# Designing a nanobody against a bacterial thioesterase

The target is a thioesterase superfamily protein from Pseudomonadota, possibly a single domain of it. The binder is a 120-residue nanobody.

Target sequence: MPLPFVDHVGARITECAEGRSLLTLQVQSMHFNSQGAVHGAALFTLADTGMGAALFSILEPQERCSTIEVKINYFKPVLEGLVECRSQVVHRGRTVANIDSVLTVDGTVVGKANGSFAIFMPKTHGSA

Starting nanobody: QVQLQESGGGLVQAGGSLRLSCAASGSDTILLIAGWYRQAPGKEREFVAGILHSGKTEYADSVKGRFTISRDNDTVYLQMNSLKPEDTAVYYCAAGFFGNLGDEEEYAYWGQGTQVTVSS

Predicted starting complex, target first:
Amino acid sequence: MPLPFVDHVGARITECAEGRSLLTLQVQSMHFNSQGAVHGAALFTLADTGMGAALFSILEPQERCSTIEVKINYFKPVLEGLVECRSQVVHRGRTVANIDSVLTVDGTVVGKANGSFAIFMPKTHGSA
Amino acid sequence: QVQLQESGGGLVQAGGSLRLSCAASGSDTILLIAGWYRQAPGKEREFVAGILHSGKTEYADSVKGRFTISRDNDTVYLQMNSLKPEDTAVYYCAAGFFGNLGDEEEYAYWGQGTQVTVSS
């Protein structure tokens, strides 16, 4: 797995096609902040990775993407359960895309995010 | 956890065809890139063909028009037509989270390889 941090957090892609993705995170004790709620960084990881996956699903084979910025708003603490993060590409320009994410637990919205991503073409042996 | 198993290799006459298969198991997440690499004796491993989860494909110049990569669910195929002695190599299936299909470092998982031998 070339994404060791995402794997460590436990984020999983369960759907990814046509500019959309669904990621999940099963809440575990390692995710908690000092107050017993899921750390914002874990939820941020779902949103950032989910946005990247959603955008990647509509890229050409030679194209790559990377995060410019992601703003996330946390509405409710997450204490347990399965976090779902649904991301959807809102606009795909030539070199910049805009993507939305909604985070839910049991259908209840617990956060929302929006991000901007660069689209570029790396060398054949280049990095991501 | 993720395991890739190649099959379909063997000995074939020049001009012939083979179809390689790569079965994936043990993944708890979608892997957005898959591909085939090959390594001939004494040479570096090289990109052959790759496919995105979206179905879009990429080929090395040396195999364009002769090889076709495809996929269904957990299996990736490489149809090899008009085979040449120069295609003799061990063929490796590879898969990764996402990235450039032709970049070997993007692939986290590799099969053990299947031998393809093309006699003249």
């Amino acid at each position: 797995m070339p994404l060791p941090f995402v794997d460590h957090v436990g984020a999983r892609i369960t759907e990814c096609a046509e500019g959309r993705s669904l990621l999940t995170l099963q809440v575990q004790s390692m995710h908690f902040n000092s107050q017993g709620a899921v750390h914002g960084a874990a939820l941020f990881t779902l949103a950032d990775t989910g946005m990247g996956a959603a955008l990647f699903s509509i890229l050409e084979p030679q194209e790559r993407c990377s995060t410019i910025e992601v703003k996330i708003n946390y509405f409710k603490p997450v204490l347990e359960g399965l976090v779902e993060c649904r991301s959807q590409v809102v606009h795909r320009g030539r070199t910049v895309a805009n993507i939305d994410s909604v985070l839910t637990v049991d259908g209840t919205v617990v956060g929302k995010a929006n991000g901007s991503f660069a689209i570029f073409m790396p060398k054949t042996h280049g990095s991501a | 956890q993720v395991q890739l198993q190649e099959s379909g290799g063997g000995l074939v006459q020049a001009g012939g065809s083979l179809r390689l298969s790569c079965a994936a198991s043990g993944s708890d997440t979608i892997l957005l890139i898959a591909g085939w690499y090959r390594q001939a004796p004494g040479k570096e491993r090289e990109f052959v063909a790759g496919i995105l989860h979206s179905g879009k494909t990429e080929y090395a110049d040396s195999v364009k028009g002769r090889f076709t990569i495809s996929r269904d669910n957990d299996t990736v195929y490489l149809q090899m037509n008009s085979l040449k002695p120069e295609d003799t190599a061990v063929y490796y299936c590879a898969a990764g989270f996402f990235g450039n299909l032709g970049d070997e470092e993007e692939y986290a998982y590799w099969g053990q390889g299947t031998q393809v031998t093309v006699s003249s």

The site spans the target's N-terminus, the strand from R12 to C16, a helix carrying F56, and the stretch from E60 to R64. The nanobody's CDR1 lies along the strand, CDR2 meets target F56, E60 and P61, and CDR3 reaches the N-terminus and target R64.

All structures and effects here come from computation, not experiment. Numbering is sequential along each chain, with no antibody scheme, and residues below are the nanobody's unless marked as the target's. Each mutant is built on and compared with the current lead, initially the starting nanobody.

## D28Q and L31Y

In CDR1, D28 forms a salt bridge with target R12, while L31 has no lasting contact. The mutant is predicted to bind far worse and is dropped. It has no reliable placement on the target. Neutral glutamine cannot keep the charge pairing, though the bulky tyrosine may also disturb the loop.

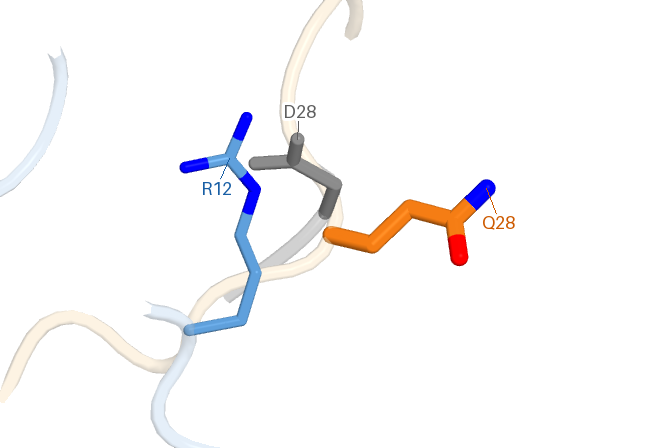
D28Q beside target R12, with the old side chain gray, the new one orange and the target's residues blue. Dashes in these pictures mark polar contacts in a single prediction; the discussion ignores those that don't recur across predictions.

## L52R and E106D

L52 in CDR2 rests on target F56 and P61, and E106 in CDR3 pairs with target R64. Predicted affinity is higher, so this mutant becomes the current lead.

R52 keeps the packing and adds hydrogen bonds to the backbone of target E60, P61 and E63. The shorter D106 retains the salt bridge and gains a backbone-to-backbone hydrogen bond with target M1. Nearby, F98 now reaches target T49 and G52. Either change could account for the gain.

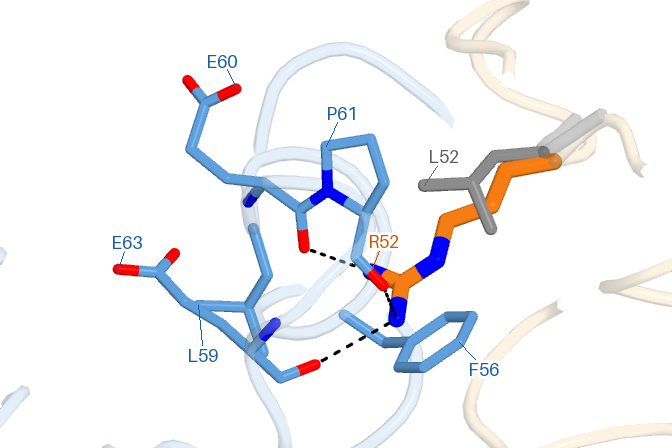
L52R with target F56, L59, E60, P61 and E63.

## L32D and Y107M

L32 in CDR1 lies against target C16 and F56, whereas Y107 in CDR3 only grazes target M1. The modelled interaction gets much weaker, and the mutant is set aside. No trustworthy complex emerges. Burying a charge on that nonpolar patch is probably costly, although the methionine's share is unknown.

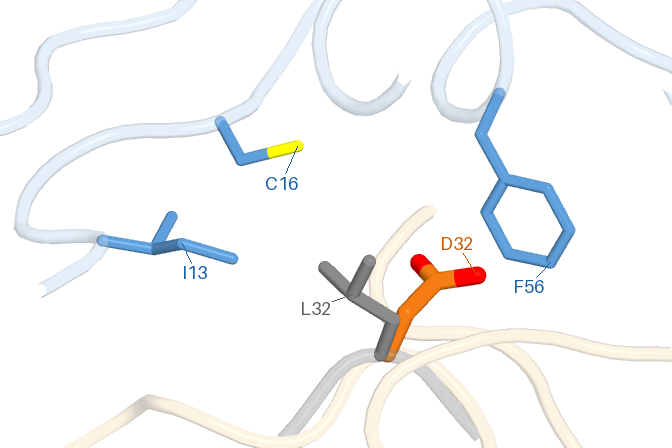
L32D, overlaid on the current lead's pose, with target I13, C16 and F56.

## F97Y and F98L

In CDR3, F97 touches target L3, and F98 nestles among target L3, T49, G52, A53 and F56. Predicted affinity is much lower, and neither change is kept.

Y97 adds contact with target P2 and a hydrogen bond to target D7, but L98 holds only target F56. Leucine seems too small for the hollow that the ring fills over the helix.

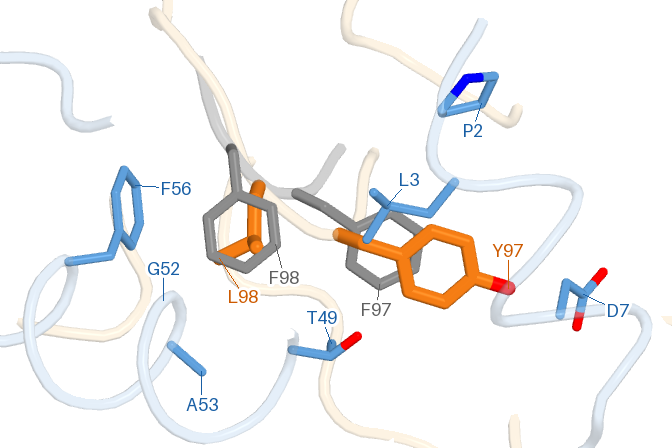
F97Y and F98L with target P2, L3, D7, T49, G52, A53 and F56.

## R52Y and F98N

R52 contacts target F56 and P61 and bonds to the neighbouring backbone, while F98 occupies its hollow. This mutant is predicted to bind far worse and is discarded. Its position on the target is uncertain. A small polar asparagine is probably a poor substitute for the ring at 98, but the tyrosine could contribute too.

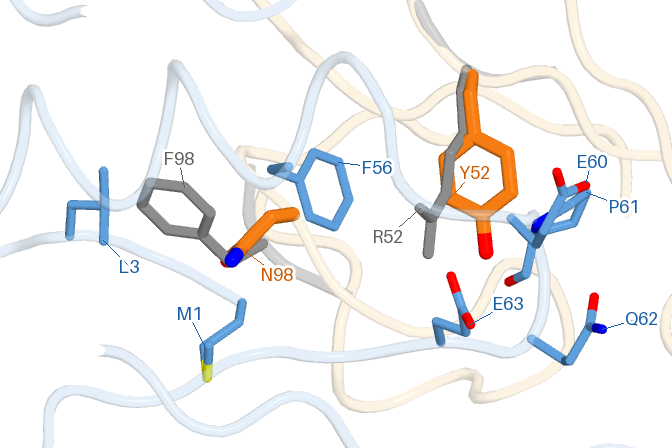
F98N and R52Y, overlaid on the current lead's pose, with target L3, F56 and E60 to E63.

## T29S and F98N

T29 in CDR1 leans on target R12 and hydrogen-bonds to the backbone of target I13, and F98 covers the helix. The modelled interaction again gets far weaker, leaving the current lead in place. There is no dependable pose. Since serine keeps the hydroxyl and F98N is shared with the previous mutant, the missing ring is the likelier cause.

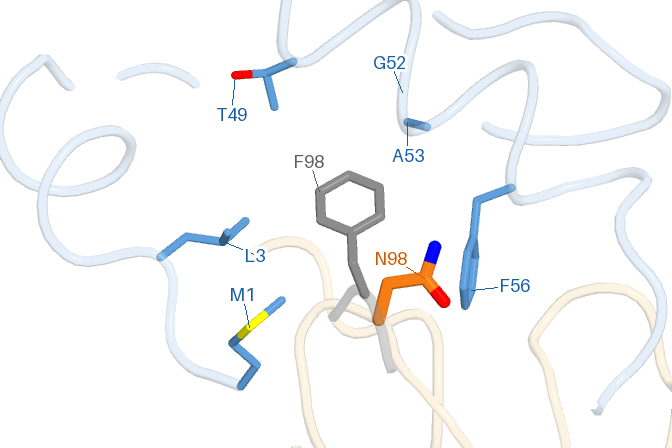
F98N, overlaid on the current lead's pose, with target L3, T49, G52, A53 and F56.

## D28L and Y107K

D28 pairs with target R12, and Y107 brushes target M1. Predicted affinity is lower, so the pair is not kept.

L28 still touches the arginine but cannot form the salt bridge, and K107 stays marginal. F98 also loses target T49. The lost charge pair is a plausible cause, consistent with the D28Q mutant.

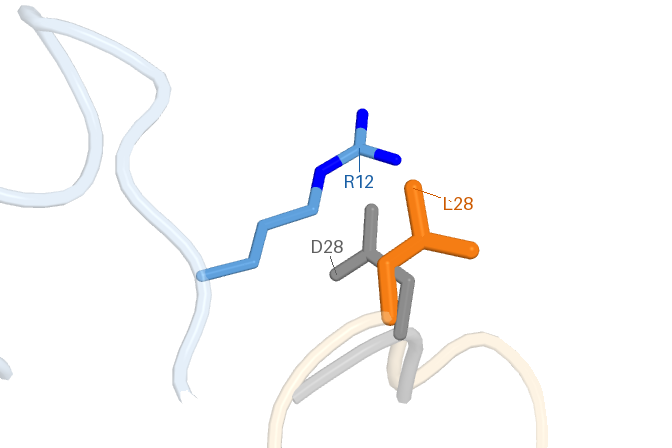
D28L beside target R12.

## R52H and Y107F

R52 provides packing and hydrogen bonds around target P61, while Y107 hardly meets target M1. Predicted affinity is about the same, and the current lead stays.

H52 keeps target F56 and P61 without the hydrogen bonds, and F107 remains peripheral. Those bonds appear dispensable, which suggests that E106D may have supplied the earlier gain.

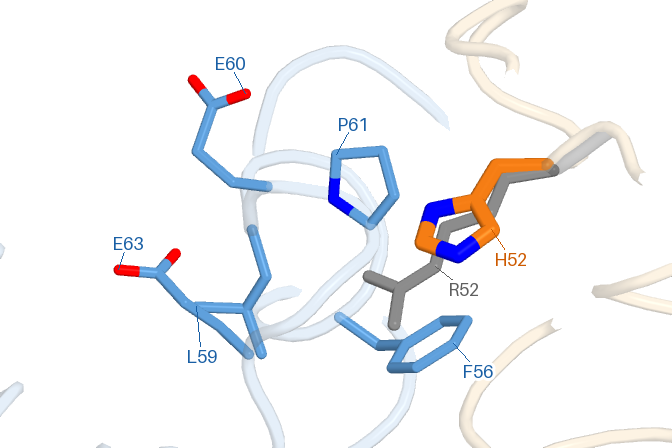
R52H with target F56, L59, E60, P61 and E63.

## G96N and G102R

Both glycines are in CDR3: G96 has no regular contact, and G102 skims target A128. The mutant is predicted to bind much worse and is dropped.

N96 just reaches target P4, and R102 finds no steady partner. The nanobody shifts, moving F97 from target L3 to target P4, V6 and D7. Replacing flexible glycines may reshape the loop, and the added positive charge may suit this region poorly.

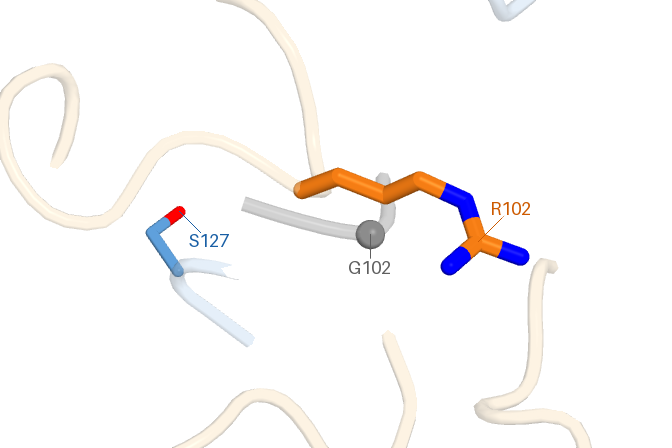
G102R near target S127.

## L32F, G102E and Y107N

L32 sits on target C16 and F56, while G102 and Y107 lightly touch target A128 and M1, respectively. Together the changes make the modelled interaction far weaker, and none is retained. No convincing placement is found. Phenylalanine may crowd the space at 32, but the three effects cannot be separated.

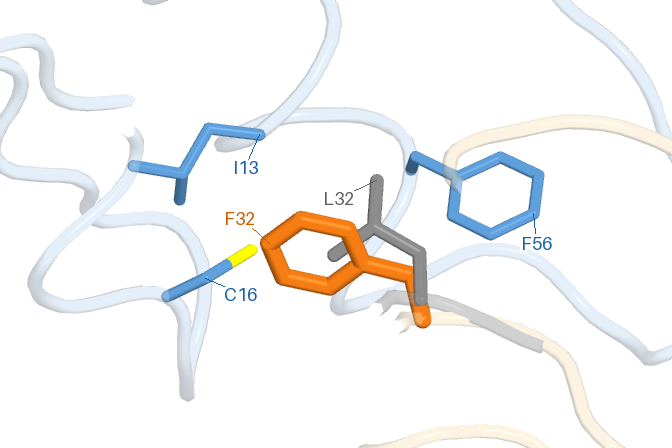
L32F, overlaid on the current lead's pose, with target I13, C16 and F56.

## L32F and A108L

L32 contacts target C16 and F56, and A108 in CDR3 rests against target P2. Predicted affinity is far lower, so the current lead stands. The pose is again unreliable. With aspartate and phenylalanine both appearing only in poor mutants, position 32 seems to need leucine's size as well as its hydrophobicity. The larger L108 may also clash.

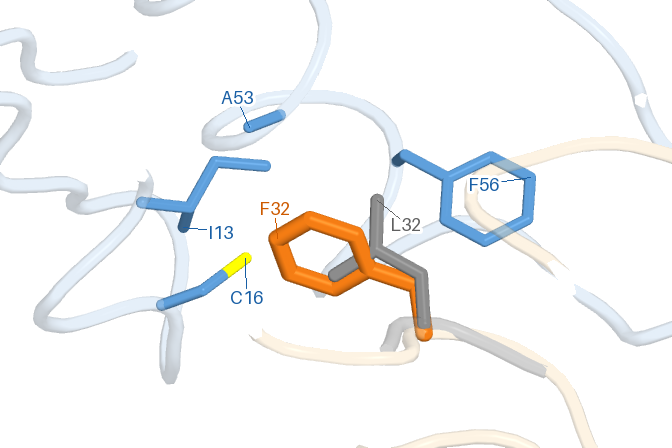
L32F, overlaid on the current lead's pose, with target I13, C16, A53 and F56.

## F97D and D106T

F97 lies on target L3, and D106 holds target M1 and R64. The result is predicted to bind far worse and is not carried forward.

D97 sets a charge against the target's leucine, while T106 loses both the backbone bond and the salt bridge. D103 picks up target R64, apparently without compensating. Both changes plausibly hurt.

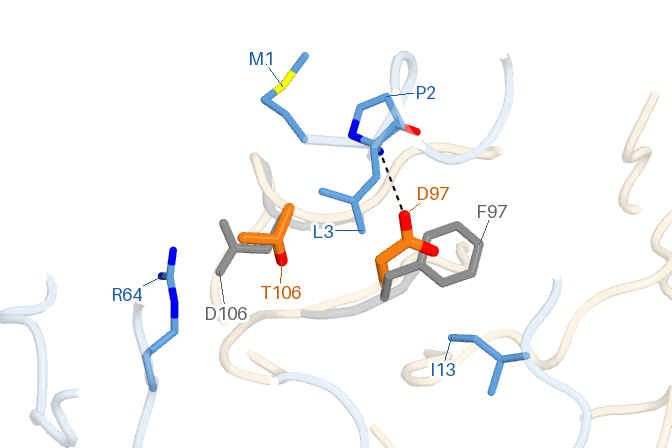
F97D and D106T with target M1, P2, L3, I13 and R64.

## G99E, G102T and D103N

These CDR3 residues make only glancing contacts: G99 with target F56 and R64, and G102 and D103 with the target's C-terminal tail. The modelled interaction gets much weaker, and the mutant is discarded. It has no well-defined pose. The old contacts do not explain this, though a side chain at 99 might crowd the interface.

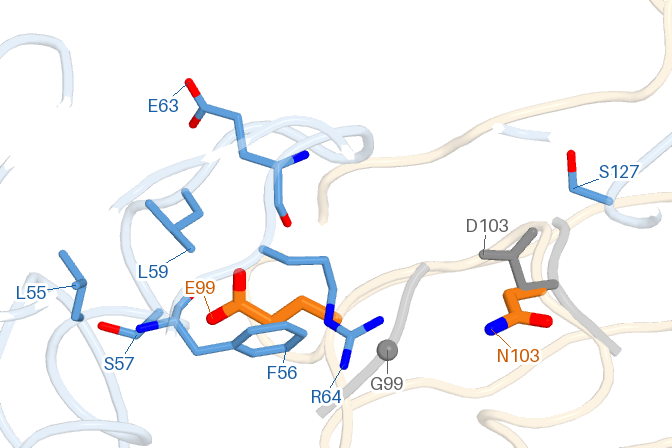
G99E and D103N, overlaid on the current lead's pose, with target F56, S57, E63, R64 and S127.

## N100L and G102D

N100 in CDR3 touches target R64 and P122, and G102 barely reaches target A128. Predicted affinity is much higher, making this mutant the current lead.

L100 spreads across target Q62, R64, P122 and K123. D102 forms a salt bridge and a backbone hydrogen bond with target K123, which D103 now touches too. The likely benefit is a new anchor, with leucine covering proline and the nonpolar stems of side chains while aspartate meets the lysine's charge. Neither change is tested alone.

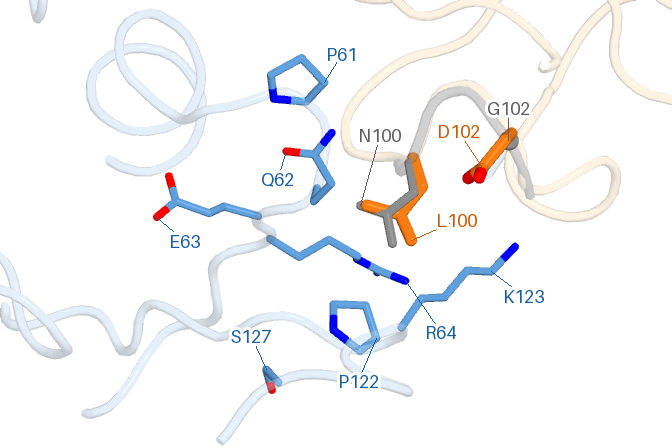
N100L and G102D with target Q62, R64, P122 and K123.

## I30V, I33L and F97L

In CDR1, I30 runs along target I13 to E15, bonding backbone to backbone with target I13, and I33 touches target F56. F97 covers target L3. This mutant is predicted to bind far worse and is dropped.

The nanobody shifts, and V30 keeps only its packing with target I13. L33 and L97 retain their partners, but H53 loses its packing with target C16. These modest shape changes may together pull CDR1 off the strand.

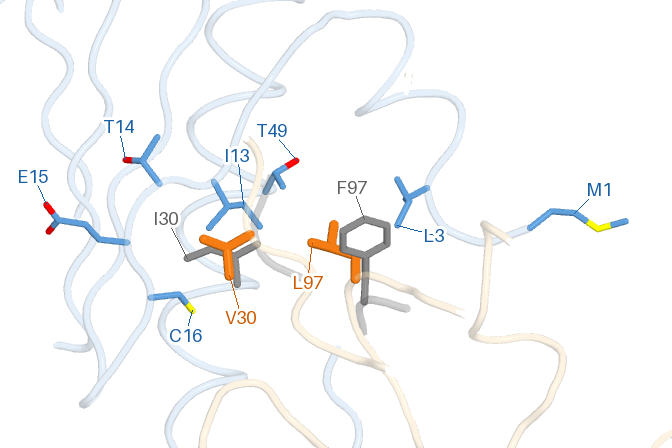
I30V and F97L with target L3 and I13 to C16.

## T29S, R52L and D103E

T29 contacts target R12 and the backbone of target I13. R52 lies on target F56 and P61 and bonds to the nearby backbone, while D103 touches target K123. The modelled interaction gets stronger, and all three changes enter the current lead.

S29 keeps its hydrogen bond, and the restored L52 keeps the packing without arginine's bonds. The longer E103 gains a salt bridge with target K123, the most plausible source of the improvement.

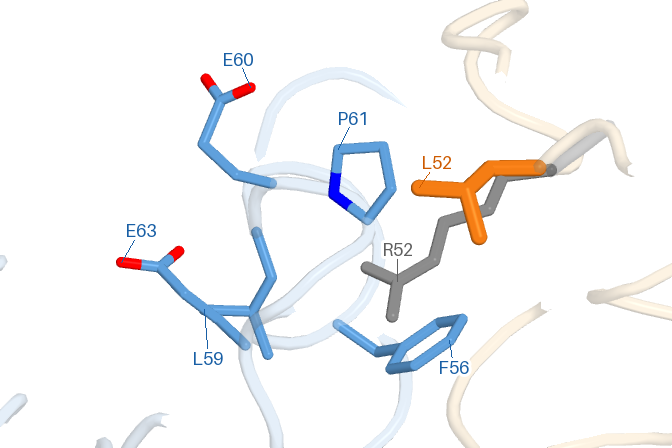
R52L with target F56, L59, E60, P61 and E63.

## F97W and L101E

F97 rests on target L3, and L101 in CDR3 grazes target P61. Predicted affinity is far lower, and neither change is adopted.

W97 extends to target V6, D7 and I13, while E101 has no stable partner. Meanwhile, L52 loses target P61, and K56 loses a hydrogen bond to the backbone of target L59. The larger ring may gain its contacts at CDR2's expense, or the new charge may be unfavorable.

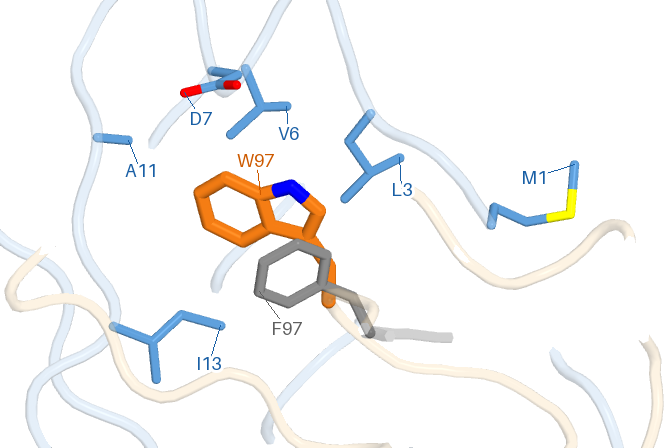
F97W with target L3, V6, D7 and I13.

## S29M and I30V

S29 hydrogen-bonds to the backbone of target I13, and I30 lines target I13 to E15. Predicted affinity is essentially unchanged, so the current lead remains.

M29 trades the hydrogen bond for added packing with target R12, and V30 keeps all of isoleucine's contacts. Valine looks tolerable here, which points to I33L or F97L in the earlier mutant containing I30V.

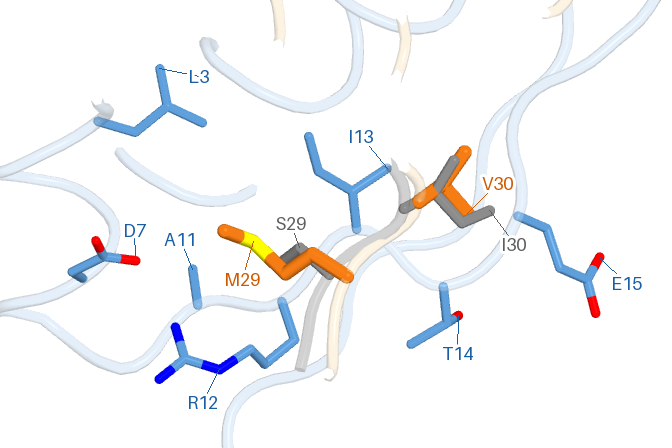
S29M and I30V with target R12, I13, T14 and E15.

## The final design

The best design overall is the T29S, R52L and D103E mutant. It differs from the start by T29S, N100L, G102D, D103E and E106D, and is predicted to bind far better, with a confidently modelled interface.

Final sequence: QVQLQESGGGLVQAGGSLRLSCAASGSDSILLIAGWYRQAPGKEREFVAGILHSGKTEYADSVKGRFTISRDNDTVYLQMNSLKPEDTAVYYCAAGFFGLLDEEEDYAYWGQGTQVTVSS

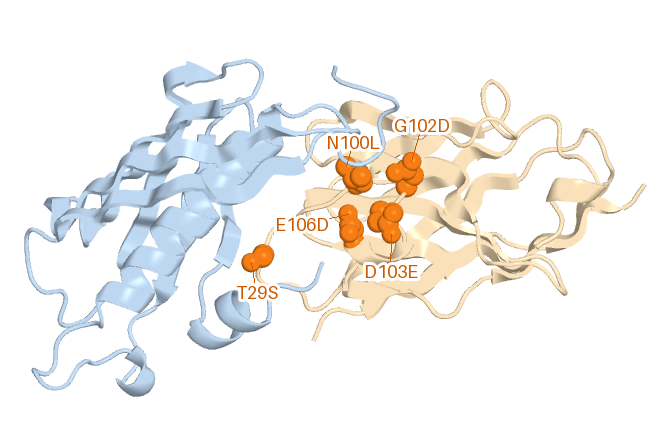
The whole final complex, with the target pale blue, the nanobody pale orange and the side chains that differ from the start as orange spheres.

## What this target wants from a binder

Every mutant combines changes, so preferences at single positions are inferences. The predictions favor a nonpolar core around target F56 and L3, made of L32, I33, L52, F97 and especially F98. Along the target's strand, they favor isoleucine or valine at 30 with its backbone bond to target I13. Positions 29 and 52 allow some variety, and their side-chain hydrogen bonds seem optional.

Around that core, the predictions favor acids facing the target's basic residues: D28 for target R12, D106 for target R64, and D102 and E103 for target K123, supported by a leucine at 100. They argue against removing those charges, making 32 charged or bulky, replacing either phenylalanine at 97 and 98, and, less certainly, adding side chains at G96 or G99.